Exposed aromatic rings lie among charged side chains and open backbone groups at this site on a VCBS repeat-containing protein from Pseudomonadaceae. A binder faces the problem of covering the greasy parts without taking water from polar groups and giving them nothing in return.

Target sequence: MKLPIVLLMLASFNSVAGEAEVCKGNKGVRSFLSEWREGGSVTDVLTTIQGSEMLRERGRVAYQADLNGDGNQDYIFESFDSQGSAKDRTFGIFIQCWGFLQFIGGDYFAGVEEIGSKNNGYNDVIFLSYQRDEWDEVIYAEGQTLTRSHVWSFNPGSGRYESGMD

Starting minibinder, 87 residues: MARKKTFADLMRALHEAGLRNYRDLEQDMPLEEELEKLEDRKERLEKIKKEFEDSPENVEFVDILIETVEELIEYVERRIEEARRRR

Co-folded model of the target and the binder:
């Protein structure tokens, strides 16, 4: 059953208040996109720690969209510098906070499958992971990697995206 | 008459001032131009801070944004110096 459109808009305003809490969290750690390179979507995520140290992580923007309805573009970043077992890469979800990015969840995945419906003011993110055999090798079916989906939803209690019940 | 300013009011002011995103996948930009944009961004944030000066929680958030821009200014200045030394 769908809520009335007016109530959904009011819930989005409440989501904006929830986003305010996300953007105020973790004040000593902020991220930014740096350097756009022609010919591809490779970029760096720069992260400060306590305002004086700048860590750099190279990767690409795997997806961008307004995940929380605040009018800003948010990013799902695939890191080239952090890898899980056998081809998985770290993906991070970053919320745009009017001049910096706030990391609010991530894990090792094969890719972003799609963006789902909103829950608690934030769109679900459907990630893929590689399925593997007993030797930790990626399984292929019909010439393509075999993957499974993971639904990640925003948890207002933690202020982060978390794996659902799967 | 004068109602308490909310975070939604601040977000609207930031949006109207063009302060949405600094590094939103933009194309190649000369580092000196990037520095000018950062300094202009800092100036606009300082004006918004004054507008919201009677709201301590909003001022705290704007201060986070100003500190962030100052960190980016320092980073870009280092990049400029590095580029000059490689010439």
């Amino acid at each position: 059953m769908k809520l009335p459109i007016v109530l959904l808009m009011l819930a989005s305003f409440n989501s904006v208040a929830g986003e305010a809490e996300v953007c105020k969290g973790n004040k000593g750690v902020r991220s930014f996109l740096s350097e756009w390179r022609e010919g591809g979507s490779v970029t760096d995520v720069l992260t400060t720690i306590q305002g004086s140290e700048m860590l750099r992580e190279r990767g690409r923007v795997a997806y961008q969209a307004d995940l929380n309805g605040d009018g800003n573009q948010d990013y799902i970043f695939e890191s080239f510098d952090s890898q899980g077992s056998a081809k998985d890469r770290t993906f991070g979800i970053f919320i745009q906070c009017w001049g910096f990015l706030q990391f609010i969840g991530g894990d090792y995945f094969a890719g972003v499958e799609e963006i789902g419906s909103k829950n608690n003011g934030y769109n679900d993110v459907i990630f893929l992971s590689y399925q593997r055999d007993e030797w930790d090798e990626v399984i292929y079916a019909e010439g393509q990697t075999l993957t499974r989906s993971h639904v990640w939803s925003f948890n207002p209690g933690s202020g982060r995206y978390e794996s659902g019940m799967d | 008459m004068a109602r308490k300013k909310t975070f939604a009011d601040l977000m609207r002011a930031l949006h109207e001032a063009g302060l949405r995103n600094y590094r939103d996948l933009e194309q190649d930009m000369p580092l000196e131009e990037e520095l000018e944009k950062l300094e202009d961004r800092k100036e606009r944030l300082e004006k918004i801070k004054k507008e919201f000066e009677d709201s301590p929680e909003n001022v705290e958030f704007v201060d986070i944004l100003i500190e962030t821009v100052e960190e980016l200014i320092e980073y870009v200045e280092r990049r400029i110096e590095e580029a000059r030394r490689r010439r």

All structures and binding outcomes here come from computation, and none has been measured.

In the starting model, the binder's Met11 and Leu14 in helix 1 and Phe61 and Leu65 in helix 3 gather around target Trp98. Helix 3 continues across target Phe100, Phe32, Leu46 and Met54. Each round edits the parent, meaning the best design so far, and its edits are kept only if the variant comes out ahead.

What does R41M do in helix 2? The variant is predicted to bind worse. Binder Arg41 donates a hydrogen bond to the backbone of target Trp98, which methionine cannot do. That loss is a plausible cause, although the variant has no reliable pose in which to check it.

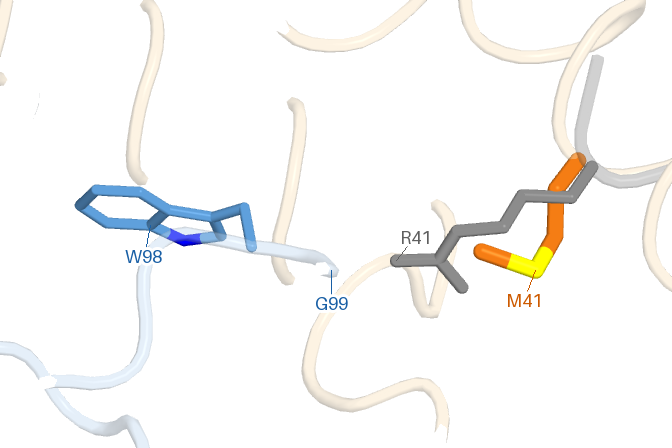
R41M near target Trp98 and Gly99, with the old side chain gray, the new one orange and target residues blue. Only one of the repeated predictions is pictured each time, with dashes for its possible hydrogen bonds; a bond that most other predictions lack is treated as absent in the text.

How does the loop edit R20L fare? It comes out far behind in the prediction, with no dependable placement on the target. Binder Arg20 only grazes target Gly71, Asn72, Gln96 and Trp98, so its contacts hardly explain so large an effect. This mostly polar patch may suit arginine better than a hydrocarbon.

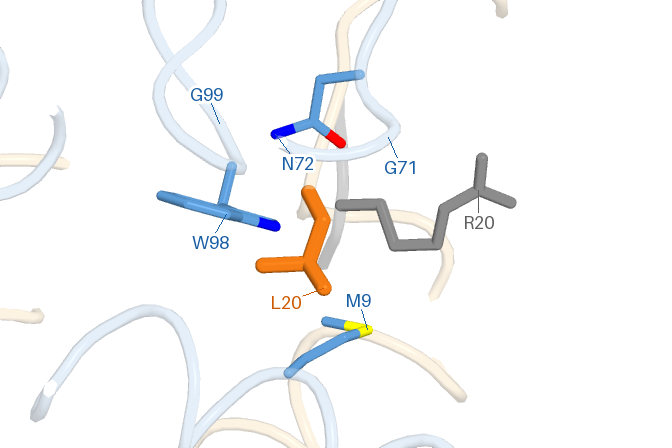
R20L with target Gly71, Asn72 and Trp98.

What follows from F61V in helix 3? The edit is computed to be unfavorable. The binder's phenylalanine rests against target Cys23, Lys24, Trp98 and Phe100. Valine is shorter and less suited to a helix, and either could matter, but the model cannot place this variant with confidence.

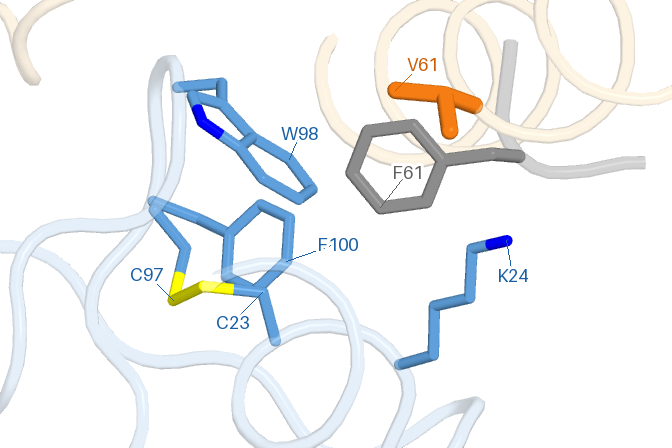
F61V with target Cys23, Lys24, Trp98 and Phe100.

What happens when R23E, E60Y, T68M and E71L are made together? The variant is predicted to bind better and becomes the parent. In helix 3, binder Met68 gives up threonine's hydrogen bond to target Arg30, keeps the packing against Arg30 and Phe32, and reaches Phe100. Binder Leu71 trades a salt bridge with target Arg30 for contact with Gly51 and Ser52, while binder Tyr60 trades one with target Lys27 for a light touch on Lys24. Binder loop position 23 has no stable contact before or after.

Elsewhere, binder Glu74 gains a hydrogen bond to target Ser52, and binder Glu67 and Arg79 lose their salt bridges. Nonpolar packing may be worth more here than exposed ion pairs, but this round cannot credit any single edit.

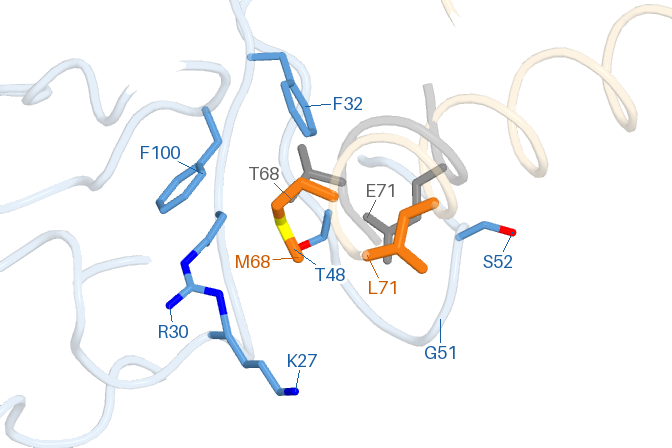
T68M and E71L with target Arg30, Phe32, Gly51, Ser52 and Phe100.

And the combination Q27S, R41H, F61H and Y75F? It is predicted to bind far more weakly, and no trustworthy pose emerges. In the parent, binder Gln27 brushes target Glu35 and Trp36, binder Arg41 and Phe61 engage target Trp98, and binder Tyr75 covers target Leu46 and Met54. Earlier rounds make positions 41 and 61 suspects, but the blame cannot be divided.

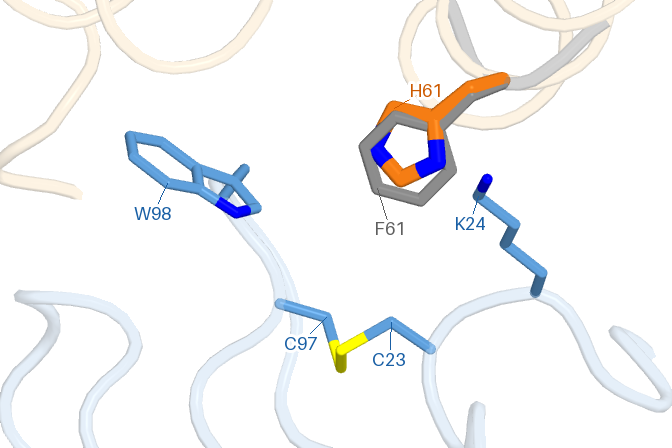
F61H, laid onto the parent's pose, with target Cys23, Lys24, Cys97 and Trp98.

Where does L72F leave the design? It comes out behind in the prediction. Binder Leu72, in helix 3, lies against target Phe32. The ring keeps that contact and adds target Leu46, but binder Glu74 loses its hydrogen bond to target Ser52. The added bulk may disturb the fit nearby.

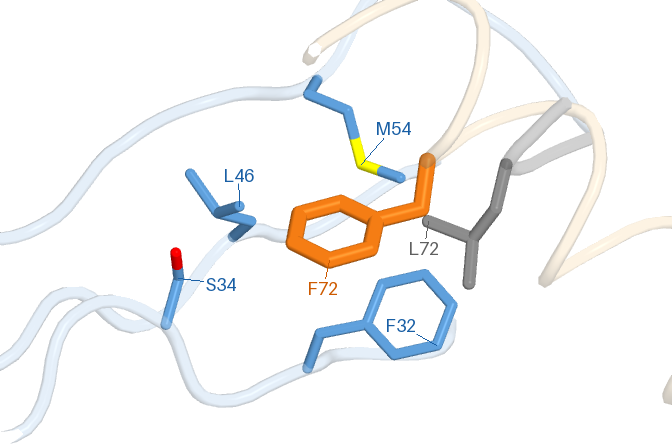
L72F with target Phe32, Ser34, Leu46 and Met54.

What is the joint effect of M11Y, I64V, L72A and R78E? The set is predicted to be harmful. Binder Tyr11 and Ala72 still meet target Trp98 and Phe32, respectively, and binder Val64 touches target Arg30 as well as Phe100. Further along helix 3, Glu78 loses the hydrogen bonds that arginine makes to target Ser52. The whole pose also shifts, and no edit can be singled out.

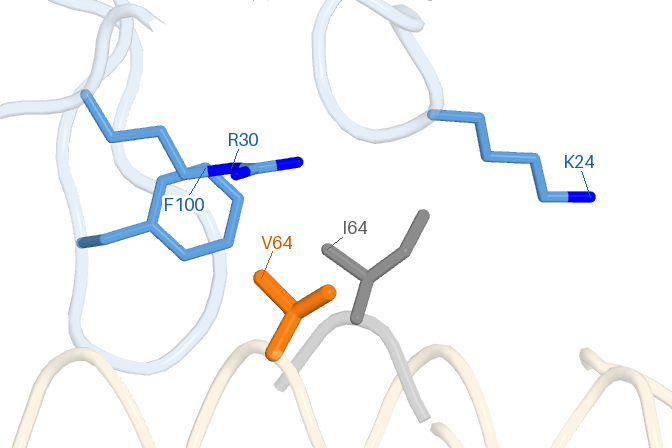
I64V with target Lys24, Arg30 and Phe100.

How does F61V behave in the current parent? This time it is predicted to bind far worse, again without a reliable pose. Binder Phe61 here contacts target Cys23, Lys24 and Trp98, and valine appears unable to stand in for it in either background.

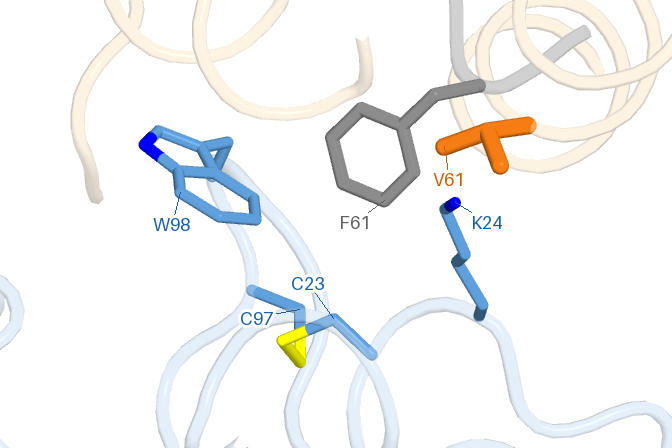
F61V with target Cys23, Lys24, Cys97 and Trp98.

What does L25K do in the binder's loop? Predicted binding weakens. The backbone of Leu25 hydrogen bonds to that of target Glu35, whereas lysine only skims target Ser34, Glu35 and Trp36. Binder Arg79 regains its salt bridge to target Glu35, but contacts with target Ser52 disappear. Leucine may help hold the loop in a shape that allows backbone pairing.

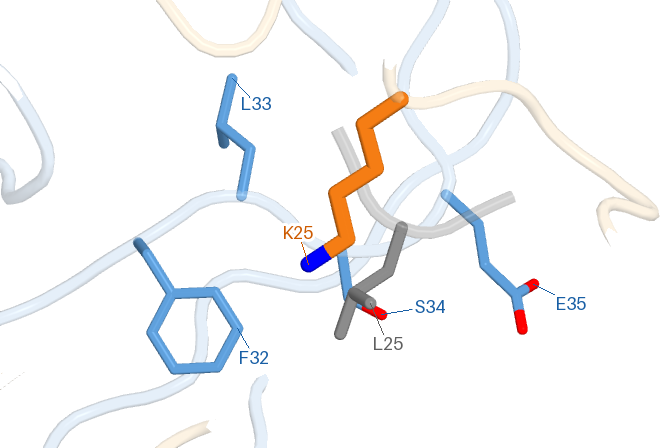
L25K, with the old binder laid onto the new pose, beside target Leu33, Ser34 and Glu35.

What comes of F61E? It is predicted to be harmless, about level with the parent, and is not kept. Glutamate leaves target Cys23 and Trp98, stays against Lys24 and hydrogen bonds to the backbone of Gly25. Binder Ile64 also picks up target Gly25 and Asn26. These gains may offset the lost ring, so the position does not strictly need an aromatic residue.

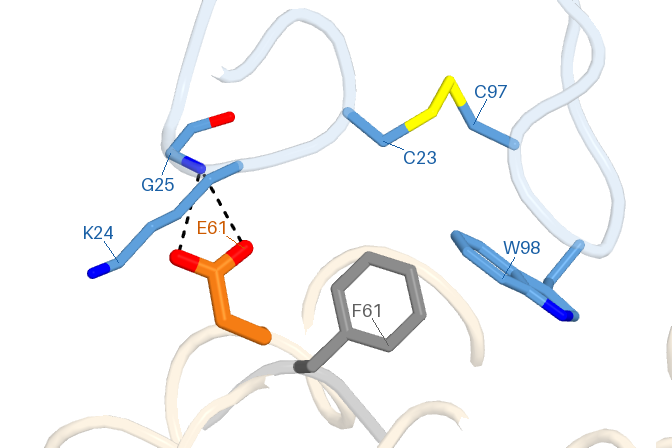
F61E with target Cys23, Lys24, Gly25 and Trp98.

How does R20T compare with the parent? It is computed to be strongly unfavorable and yields no convincing pose. In this parent, binder Arg20 hydrogen bonds to the backbone of target Gly71 and leans on Trp98. Both threonine and leucine lack arginine's reach and charged tip, which suggests that those features matter.

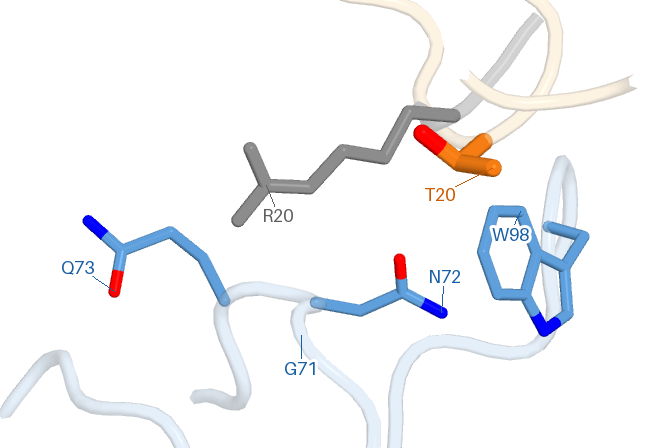
R20T, laid onto the parent's pose, with target Gly71, Asn72 and Trp98.

What about D24I, in the same loop? The variant is predicted to bind far more tightly and becomes the parent. Binder Asp24 touches target Leu33 but places its negative charge near target Glu35. Ile24 instead sits against target Ser34, and its backbone hydrogen bonds to the backbones of Leu33 and Glu35.

Removing the repulsion probably lets the loop settle along the target's strand, and isoleucine's preference for extended conformations may help. Binder His15 also gains hydrogen bonds to target Asn72 and Trp98, while binder Leu71 and Glu74 let go of target Ser52.

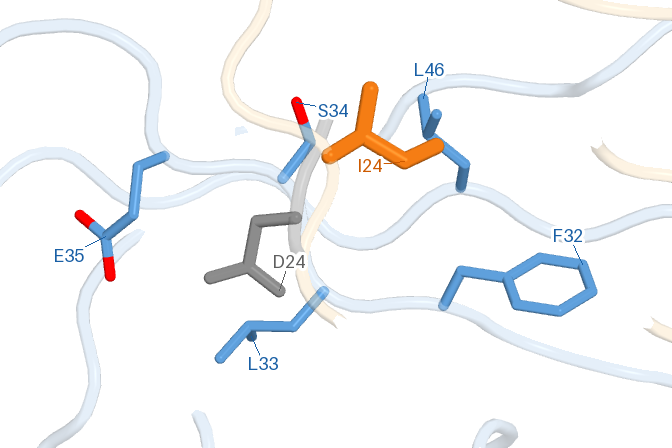
D24I with target Phe32, Leu33, Ser34 and Glu35.

What happens when Y60E restores the starting residue? It is predicted to bind worse. Binder Tyr60 now lies against target Lys24 and Lys27 and hydrogen bonds to the latter, while glutamate holds no lasting contact despite its complementary charge. A ring may gain more by covering the lysines' hydrocarbon stems. This isolates one of the earlier grouped edits and supports tyrosine, at least in this parent.

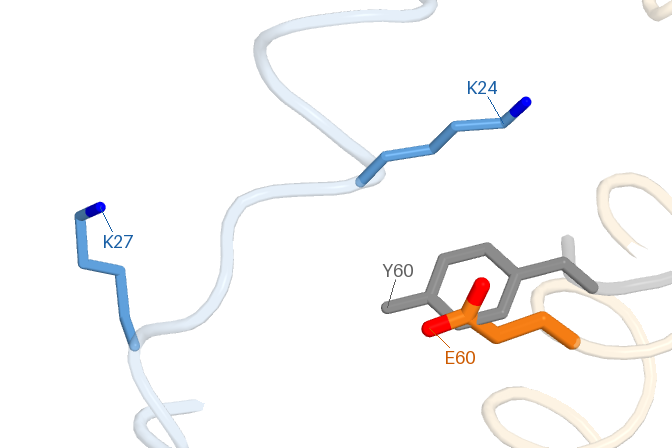
Y60E with target Lys24 and Lys27.

How does the loop respond to Q27L? The variant falls far behind in the prediction. Leucine keeps glutamine's contact with target Trp36 and adds Ser34, so the local packing does not explain the result. Binder Glu26 and Tyr75 lose their polar links to target Arg56, which may contribute.

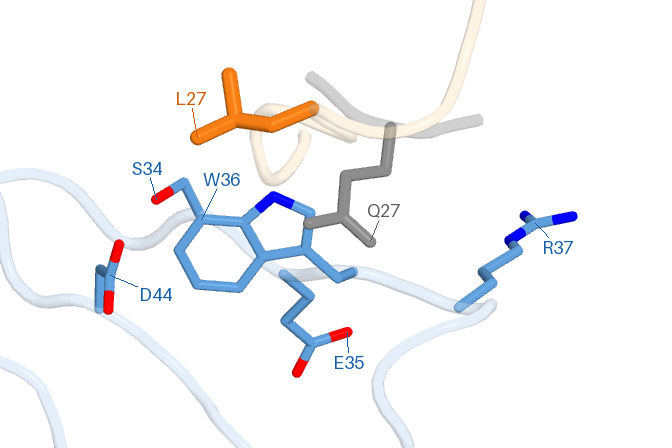
Q27L with target Ser34, Glu35, Trp36 and Arg37.

What does L72M bring to helix 3? It is computed to be unfavorable. Methionine still meets target Phe32, but the pose moves, and binder His15 and Glu26 lose polar contacts. Taken with L72F, this suggests that leucine's particular shape matters beyond its being hydrophobic.

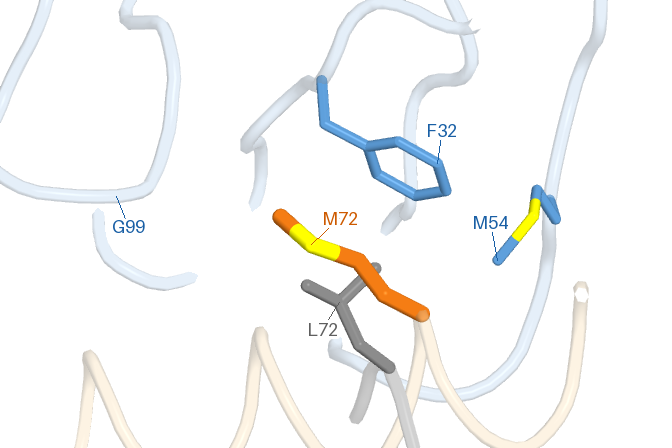
L72M with target Phe32, Met54 and Gly99.

How does Q27P fare? It comes out ahead in the prediction and is kept. Where glutamine rests on target Trp36, proline spans Glu35, Trp36 and Arg37, and binder Glu23 gains a hydrogen bond to target Tyr75. Proline's ring may fix the loop in a useful shape that leucine cannot enforce. The salt bridge from binder Glu26 to target Arg56 is lost here too, so that loss alone cannot explain Q27L.

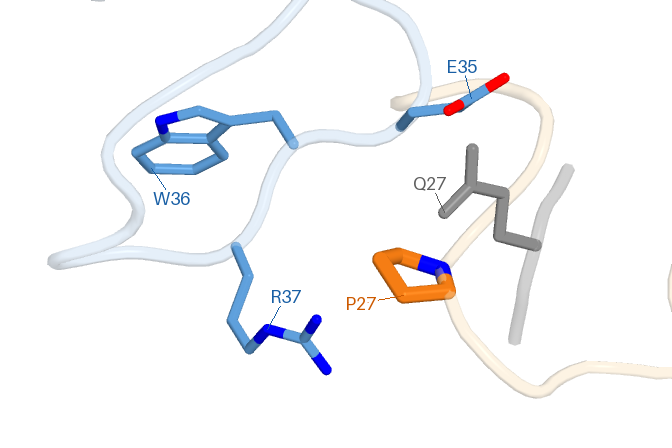
Q27P with target Glu35, Trp36 and Arg37.

What is the effect of the hydroxyl added by F61Y? The variant is predicted to bind far worse. Binder Tyr61 keeps target Cys23 and Lys24 and hydrogen bonds to the backbone of Cys97, but leaves Trp98. The pose shifts, and binder Phe7 and His15 lose contacts with that tryptophan too. Making room for the hydroxyl seems to cost more than the new bonds return.

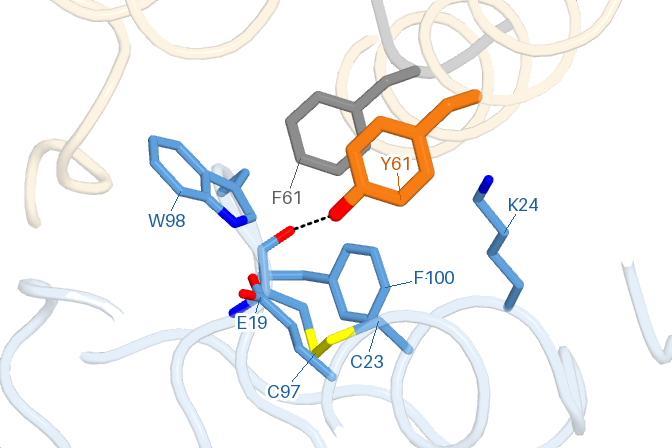
F61Y with target Cys23, Lys24, Cys97 and Trp98.

The best design overall carries R23E, D24I, Q27P, E60Y, T68M and E71L. It has a confidently modelled interface and is predicted to bind far better than the start.

Final sequence: MARKKTFADLMRALHEAGLRNYEILEPDMPLEEELEKLEDRKERLEKIKKEFEDSPENVYFVDILIEMVELLIEYVERRIEEARRRR

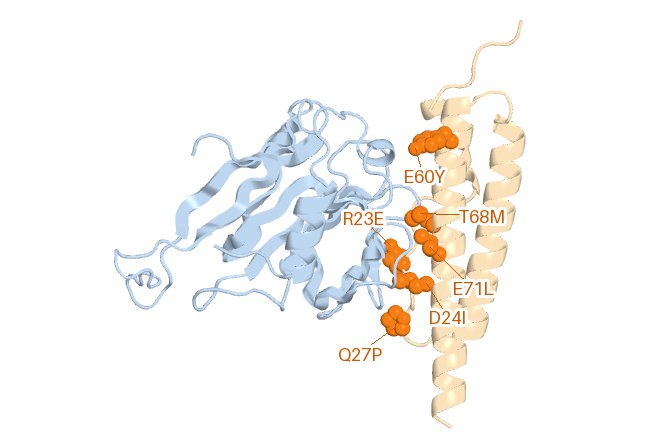
The final complex, with the target pale blue, the binder pale orange and side chains that differ from the start as orange spheres.

The predictions favor a binder that surrounds target Trp98 with nonpolar side chains, here Phe7, Met11, Leu14, Phe61 and Leu65, while binder Arg20 and Arg41 reach the nearby target backbone. Along helix 3, they favor tyrosine at 60 against the target's lysines and leucine at 72 against target Phe32. Binder Met68 and Tyr75 extend that packing, though neither is tested alone. In the binder's loop, they favor isoleucine at 24, leucine at 25 and proline at 27, with backbone pairing to target Leu33 and Glu35.

They disfavor aspartate at binder position 24, lysine at 25, leucine at 27, shorter uncharged replacements for either arginine, and phenylalanine or methionine at 72. At 61, they tolerate glutamate but not valine or tyrosine, so chemical resemblance to phenylalanine is a poor guide there.